Reshaping a helical minibinder around an aromatic site

A phenylalanine juts from a target helix at the centre of this site, meeting both helices of a 64-residue minibinder. The target is coiled-coil-helix-coiled-coil-helix domain-containing protein 7, from Endopterygota.

Target sequence: MPRNPNAERDNPCLKEQELSFKCLNKNNFDRDKCEVYFANYNNCKEFWNKVRSDRRAQGIVPYLPPVEERAEIKADYMKTKPKL

Starting binder: SNDDARRKRELKQMLARVKRLIRKVRRQLRNSKGKSAAARARLRRQLRNAKKHKGFIEEVLRQM

Modelled complex:
């Protein structure tokens, strides 16, 4: 039974997660060598959690934007200066 | 999809590797009674990190 046929739709940080796993695999699970990748993954999660929170406060549904809107929404947020 | 199947296989391979690492570090801890407190603390830290990575891999697999 497929669990999640479109993981990118549900996880806006799928690429950052995969890069973290790739680093762990390459470096025999040495977290210190992979800290930058985990930081990037965490920053990605924080960014999209803020987007979800803002949309919830504004009554905009779905709270996680559709995949096709994400690049534009991210660009708009970067114009207003969050360093995420 | 083919991408999901590949990701799942790769994660299962990583899970097997981290389980082997955990067994190795546990063995090193059992054999560390003559070592310094600092050396043993390093091994304990390594074990905690490996278990954390195991849990992370397992959670991602559960969601797939």
């Amino acid at each position: 039974m497929p669990r999640n046929p479109n993981a990118e739709r549900d996880n806006p940080c799928l690429k950052e997660q995969e890069l973290s796993f790739k680093c762990l695999n390459k470096n025999n699970f040495d977290r210190d060598k992979c800290e930058v990748y985990f930081a990037n993954y965490n920053n990605c999660k924080e960014f999209w959690n803020k987007v979800r929170s803002d949309r919830r406060a504004q009554g905009i549904v779905p709270y996680l934007p559709p995949v096709e809107e994400r690049a534009e929404i991210k660009a708009d947020y970067m114009k207003t200066k969050p360093k995420l | 999809s083919n991408d999901d199947a590949r990701r799942k296989r790769e994660l299962k391979q990583m899970l097997a590797r981290v389980k082997r690492l955990i067994r190795k570090v546990r063995r090193q801890l059992r054999n560390s009674k003559g070592k310094s407190a600092a050396a043993r603390a390093r091994l304990r830290r390594q074990l905690r990190n490996a278990k954390k990575h195991k849990g992370f891999i397992e959670e991602v697999l559960r969601q797939m």

Every structure and effect described here is computed, not measured. Substitutions are in the binder, and each variant builds on the current lead, initially the starting design.

1. Problem: What does p.Arg7Glu/p.Phe56Tyr/p.Arg62Phe do? Solution: Predicted affinity falls sharply, and no reliable complex emerges. In helix 1, Arg7 forms a salt bridge with target Glu18, which glutamate would probably repel. In helix 2, Phe56 meets target Phe21, Phe38 and Tyr41, while Arg62 has a backbone hydrogen bond to target Arg3, so any of the changes could contribute.

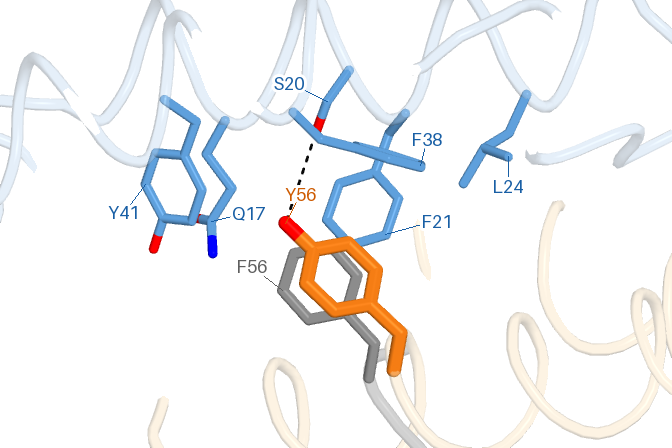
The p.Phe56Tyr site, old side chain gray and new orange, with target residues including Phe21, Phe38 and Tyr41 in blue. The close-ups each come from a single predicted structure, whose polar contacts are dashed; a bond that most other predictions lack is treated as absent in the text.

2. Problem: How does p.Arg17His/p.Leu21Met/p.Arg62Gln fare? Solution: It scores far below the current lead, with its placement uncertain. Arg17 hydrogen-bonds to target Asn25 and, with Leu21, rests against target Phe29. The shorter histidine may not reach, though its effect is not isolated.

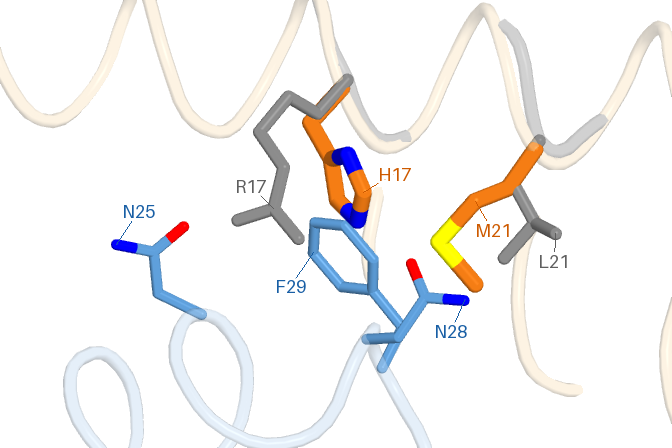
Overlay of p.Arg17His/p.Leu21Met on the earlier pose, beside target Asn25, Asn28 and Phe29.

3. Problem: What follows from p.Met14Gly/p.Asn49Gln? Solution: Predicted binding is greatly reduced, leaving no trustworthy arrangement. Met14 lies across target Phe21, Asn25 and Phe29, whereas Asn49 has no consistent partner. Glycine, which removes that packing and destabilizes helices, is the likelier cause.

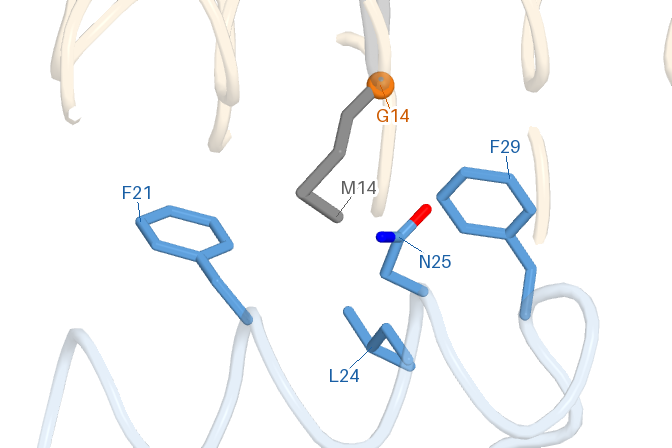
Target Phe21, Leu24, Asn25 and Phe29 around p.Met14Gly, superimposed on the earlier pose.

4. Problem: Where does p.Leu11Glu/p.Arg17Met/p.Val60Leu rank? Solution: It scores far below the current lead and cannot be placed reliably. Leu11 and Val60 both touch target Phe21. Charge beside that ring may be costly, as may losing the side-chain hydrogen bonds of Arg17.

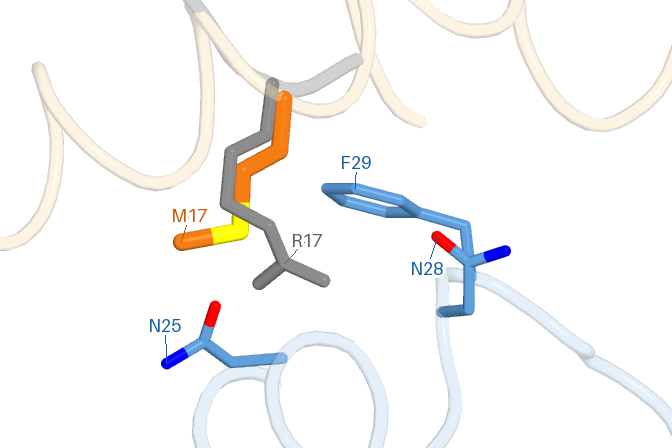
Overlay of p.Arg17Met on the earlier pose, near target Asn25, Asn28 and Phe29.

5. Problem: What about p.Arg17Pro/p.Ile57Lys? Solution: The pair is predicted to weaken binding severely, with no dependable pose. Proline probably distorts helix 1, while lysine brings charge to where Ile57 touches target Phe21.

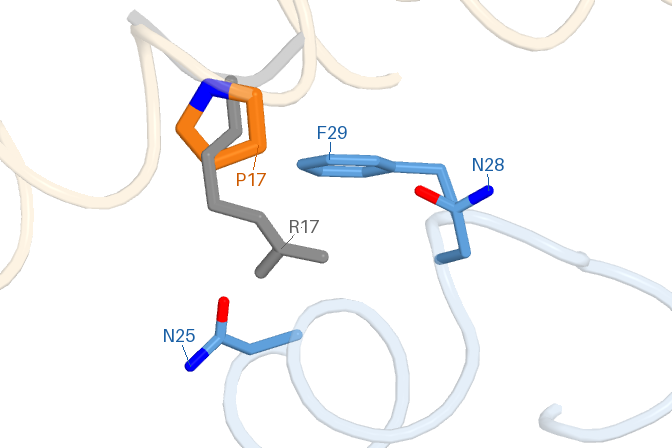
Target Asn25, Asn28 and Phe29 beside p.Arg17Pro, superimposed on the earlier pose.

6. Problem: How does p.Arg7His/p.Arg17Ser/p.Arg62Glu compare? Solution: The predicted effect is strongly negative, and the docking is unresolved. The arginines contact target Glu18, Asn25 and Arg3, respectively. Shorter side chains at 7 and 17 plausibly lose their polar links. The starting design remains the current lead.

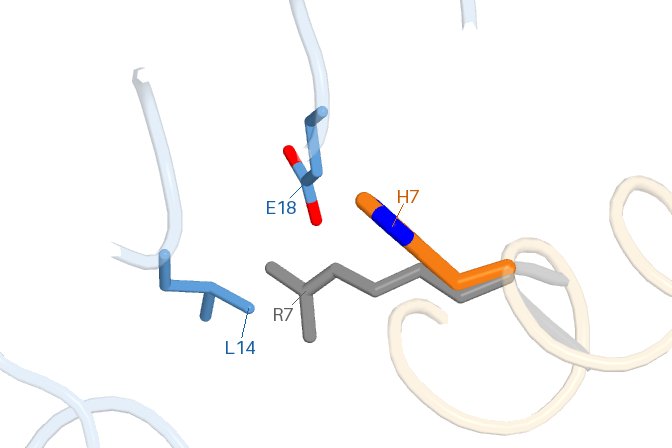
Overlay of p.Arg7His on the earlier pose, with target Leu14 and Glu18.

7. Problem: What does p.Gln46Lys do in helix 2? Solution: Predicted binding is improved, and this variant becomes the current lead. Lysine adds positive charge, but neither residue consistently touches the target, so direct contacts do not explain the gain.

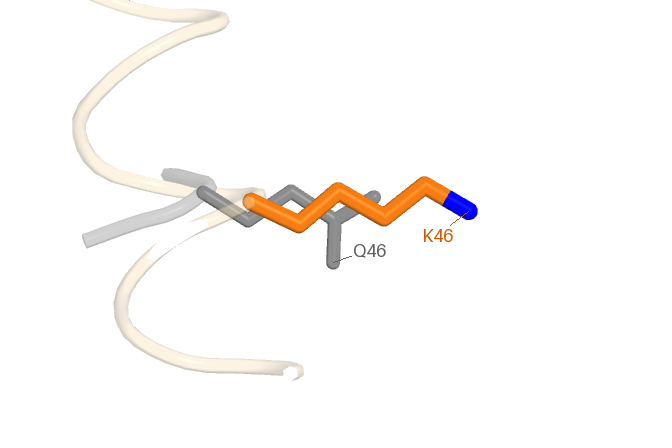
The p.Gln46Lys site, with no target residue near enough to draw.

8. Problem: How does p.Arg7Ile/p.Phe56Val perform? Solution: Predicted affinity falls steeply, without a credible complex. Isoleucine cannot form the salt bridge to target Glu18, and valine probably underfills the space among target Phe21, Phe38 and Tyr41. Both also favor helices less.

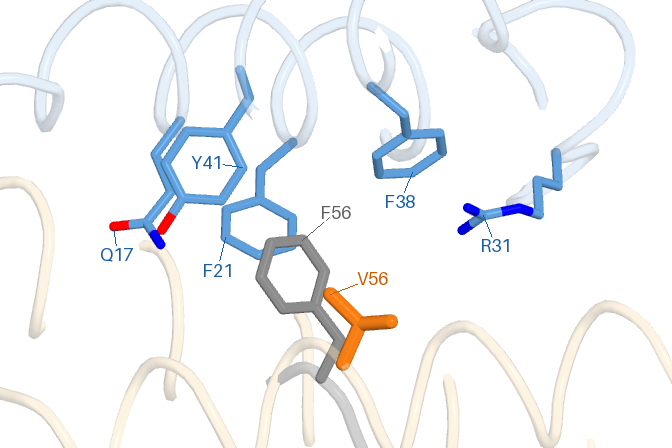
A view of p.Phe56Val among target Gln17, Phe21, Arg31, Phe38 and Tyr41.

9. Problem: What happens with p.Met14Val alone? Solution: It is predicted to weaken binding greatly, leaving the placement unclear. Valine is nonpolar but short and branched, so it probably cannot span target Phe21, Asn25 and Phe29 as methionine does. This fits the glycine result.

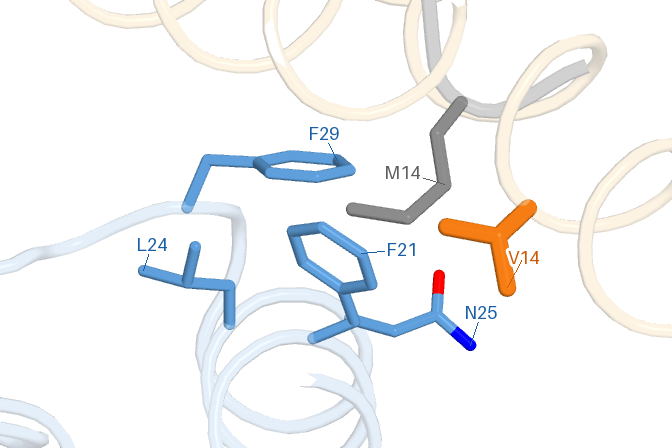
Target Phe21, Leu24, Asn25 and Phe29 surround p.Met14Val.

10. Problem: Where does p.Lys8Val/p.Asn49Asp rank? Solution: It scores above the current lead, and both substitutions carry forward. Position 8 has no regular target partner before or after. Residue 49 keeps leaning on target Arg31, whose positive charge may suit aspartate, but the two effects cannot be separated.

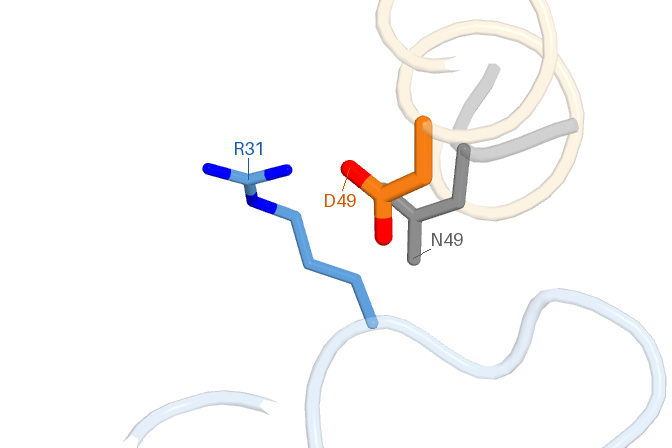
A view of p.Asn49Asp beside target Arg31.

11. Problem: What comes of p.Met14Leu/p.Val18Phe/p.Phe56Leu? Solution: Predicted binding is much reduced, with no reliable geometry. Met14, now also touching target Leu24, gives way to a branched chain. Phenylalanine may crowd target Phe29, which Val18 contacts, and position 56 loses its ring. All stay nonpolar, suggesting that shape matters.

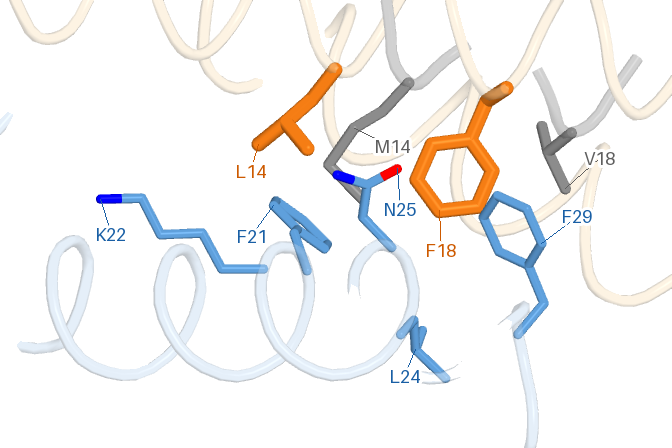
The p.Met14Leu/p.Val18Phe sites facing target Phe21, Leu24, Asn25 and Phe29.

12. Problem: How does p.Arg45Met/p.Asp49Ala/p.Phe56Tyr fare? Solution: The predicted effect is large and negative, and the pose is doubtful. Helix 2 loses the Arg45 salt bridge to target Asp32 and the acid beside target Arg31. Tyr56 also appears in variant 1, so its hydroxyl may fit poorly, but it is never tested alone.

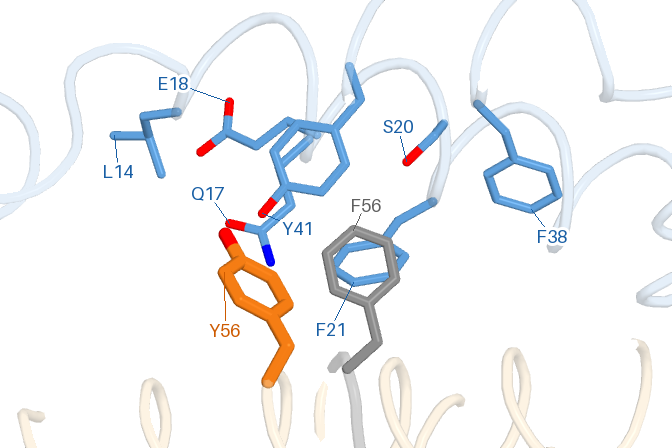
A view of p.Phe56Tyr with target residues including Gln17, Phe21, Phe38 and Tyr41.

13. Problem: What does p.Arg7Met/p.His53Tyr change? Solution: Predicted affinity falls a long way. Met7 still touches target Leu14 but loses the salt bridge to Glu18. Tyr53 keeps histidine's packing against target Leu24, Phe29, Arg31 and Phe38, but not its hydrogen bond to the Phe29 backbone. These losses apparently outweigh a bond Arg17 regains to the backbone of target Asn25.

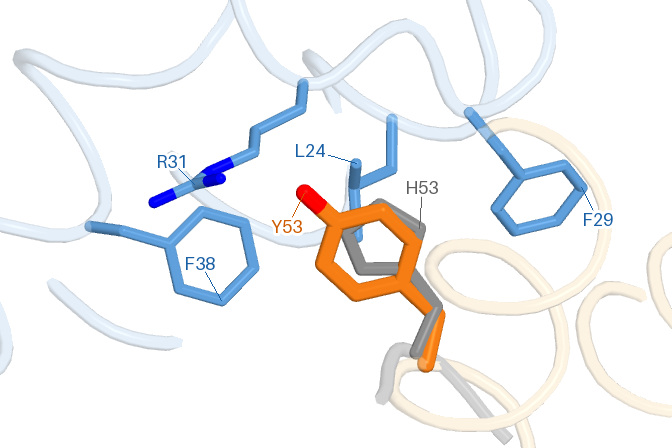
Target Leu24, Phe29, Arg31 and Phe38 around p.His53Tyr.

14. Problem: How does p.Val18Phe/p.Arg45Tyr/p.Val60Leu compare? Solution: It scores far below the current lead, with no convincing placement. Tyrosine gives up the salt bridge to target Asp32. Enlarging the valines may also crowd their target partners: Phe29 for Val18, and Gln17 and Phe21 for Val60.

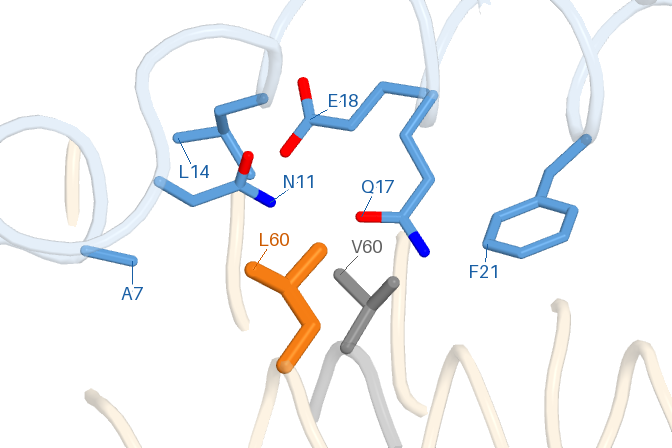
The p.Val60Leu site near target Leu14, Gln17, Glu18 and Phe21.

15. Problem: What is the effect of p.Leu11Phe in helix 1? Solution: Predicted binding is sharply reduced. The ring keeps leucine's contact with target Phe21 and adds Glu18, and Arg17 regains its bond to the backbone of target Asn25. However, Met14 loses target Leu24, and His53 loses its bond to the backbone of target Phe29. Extra bulk here may shift the binder.

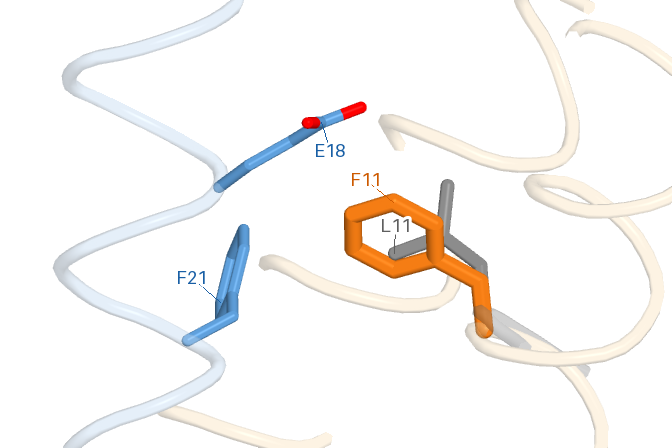
A view of p.Leu11Phe beside target Glu18 and Phe21.

16. Problem: What follows from p.Asp49Gln/p.His53Asn/p.Phe56Trp in helix 2? Solution: Predicted affinity rises, making this the current lead. Gln49 still touches target Arg31 and adds hydrogen bonds to its backbone and to target Asp32. Asn53 gives up target Phe38, keeps the Phe29 backbone bond and adds a hydrogen bond to Arg31. Trp56 retains the aromatic contacts and trades target Gln17 for Ser20 and Leu24. Elsewhere, Arg17 recovers its bond to the backbone of target Asn25, Lys52 meets target Arg31, and Arg7 leaves target Leu14. Fuller packing and better polar pairing may both help, though no substitution can be credited alone.

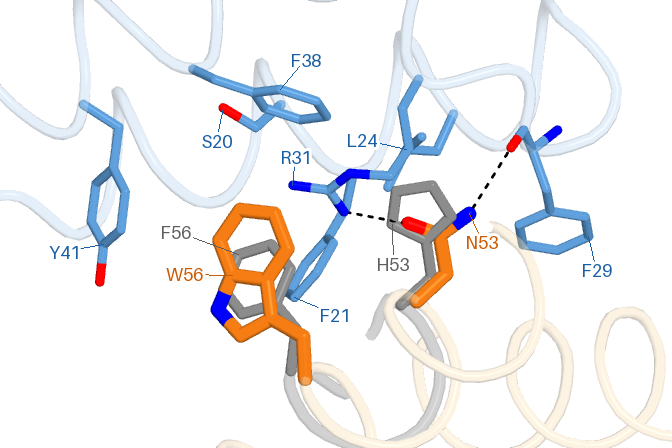
The p.His53Asn/p.Phe56Trp sites among target Ser20, Phe21, Leu24, Phe29, Arg31, Phe38 and Tyr41.

Variant 16 is the best overall and scores far above the start, from which it differs by p.Lys8Val/p.Gln46Lys/p.Asn49Gln/p.His53Asn/p.Phe56Trp.

Final binder: SNDDARRVRELKQMLARVKRLIRKVRRQLRNSKGKSAAARARLRRKLRQAKKNKGWIEEVLRQM

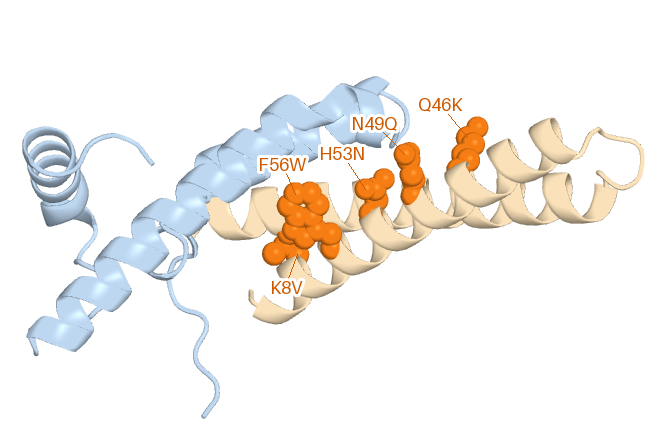
The whole final complex, target pale blue and binder pale orange, with side chains that differ from the start as orange spheres.

The predictions favor a closely fitted nonpolar surface over target Phe21 and Phe29: a long, flexible Met14, modest aliphatic side chains at binder positions 11, 18, 21 and 60, and a large aromatic at 56. Around it they favor Arg7 against target Glu18, Arg17 against Asn25 and Arg45 against Asp32, with hydrogen-bonding side chains at 49 and 53 facing target residues 29 to 32. They argue against valine at 14 and phenylalanine at 11. Less certainly, since the evidence comes from combined substitutions, they also disfavor charge beside target Phe21, enlarging 18 or 60, shrinking 56, tyrosine at 53 or 56, and removing those arginines.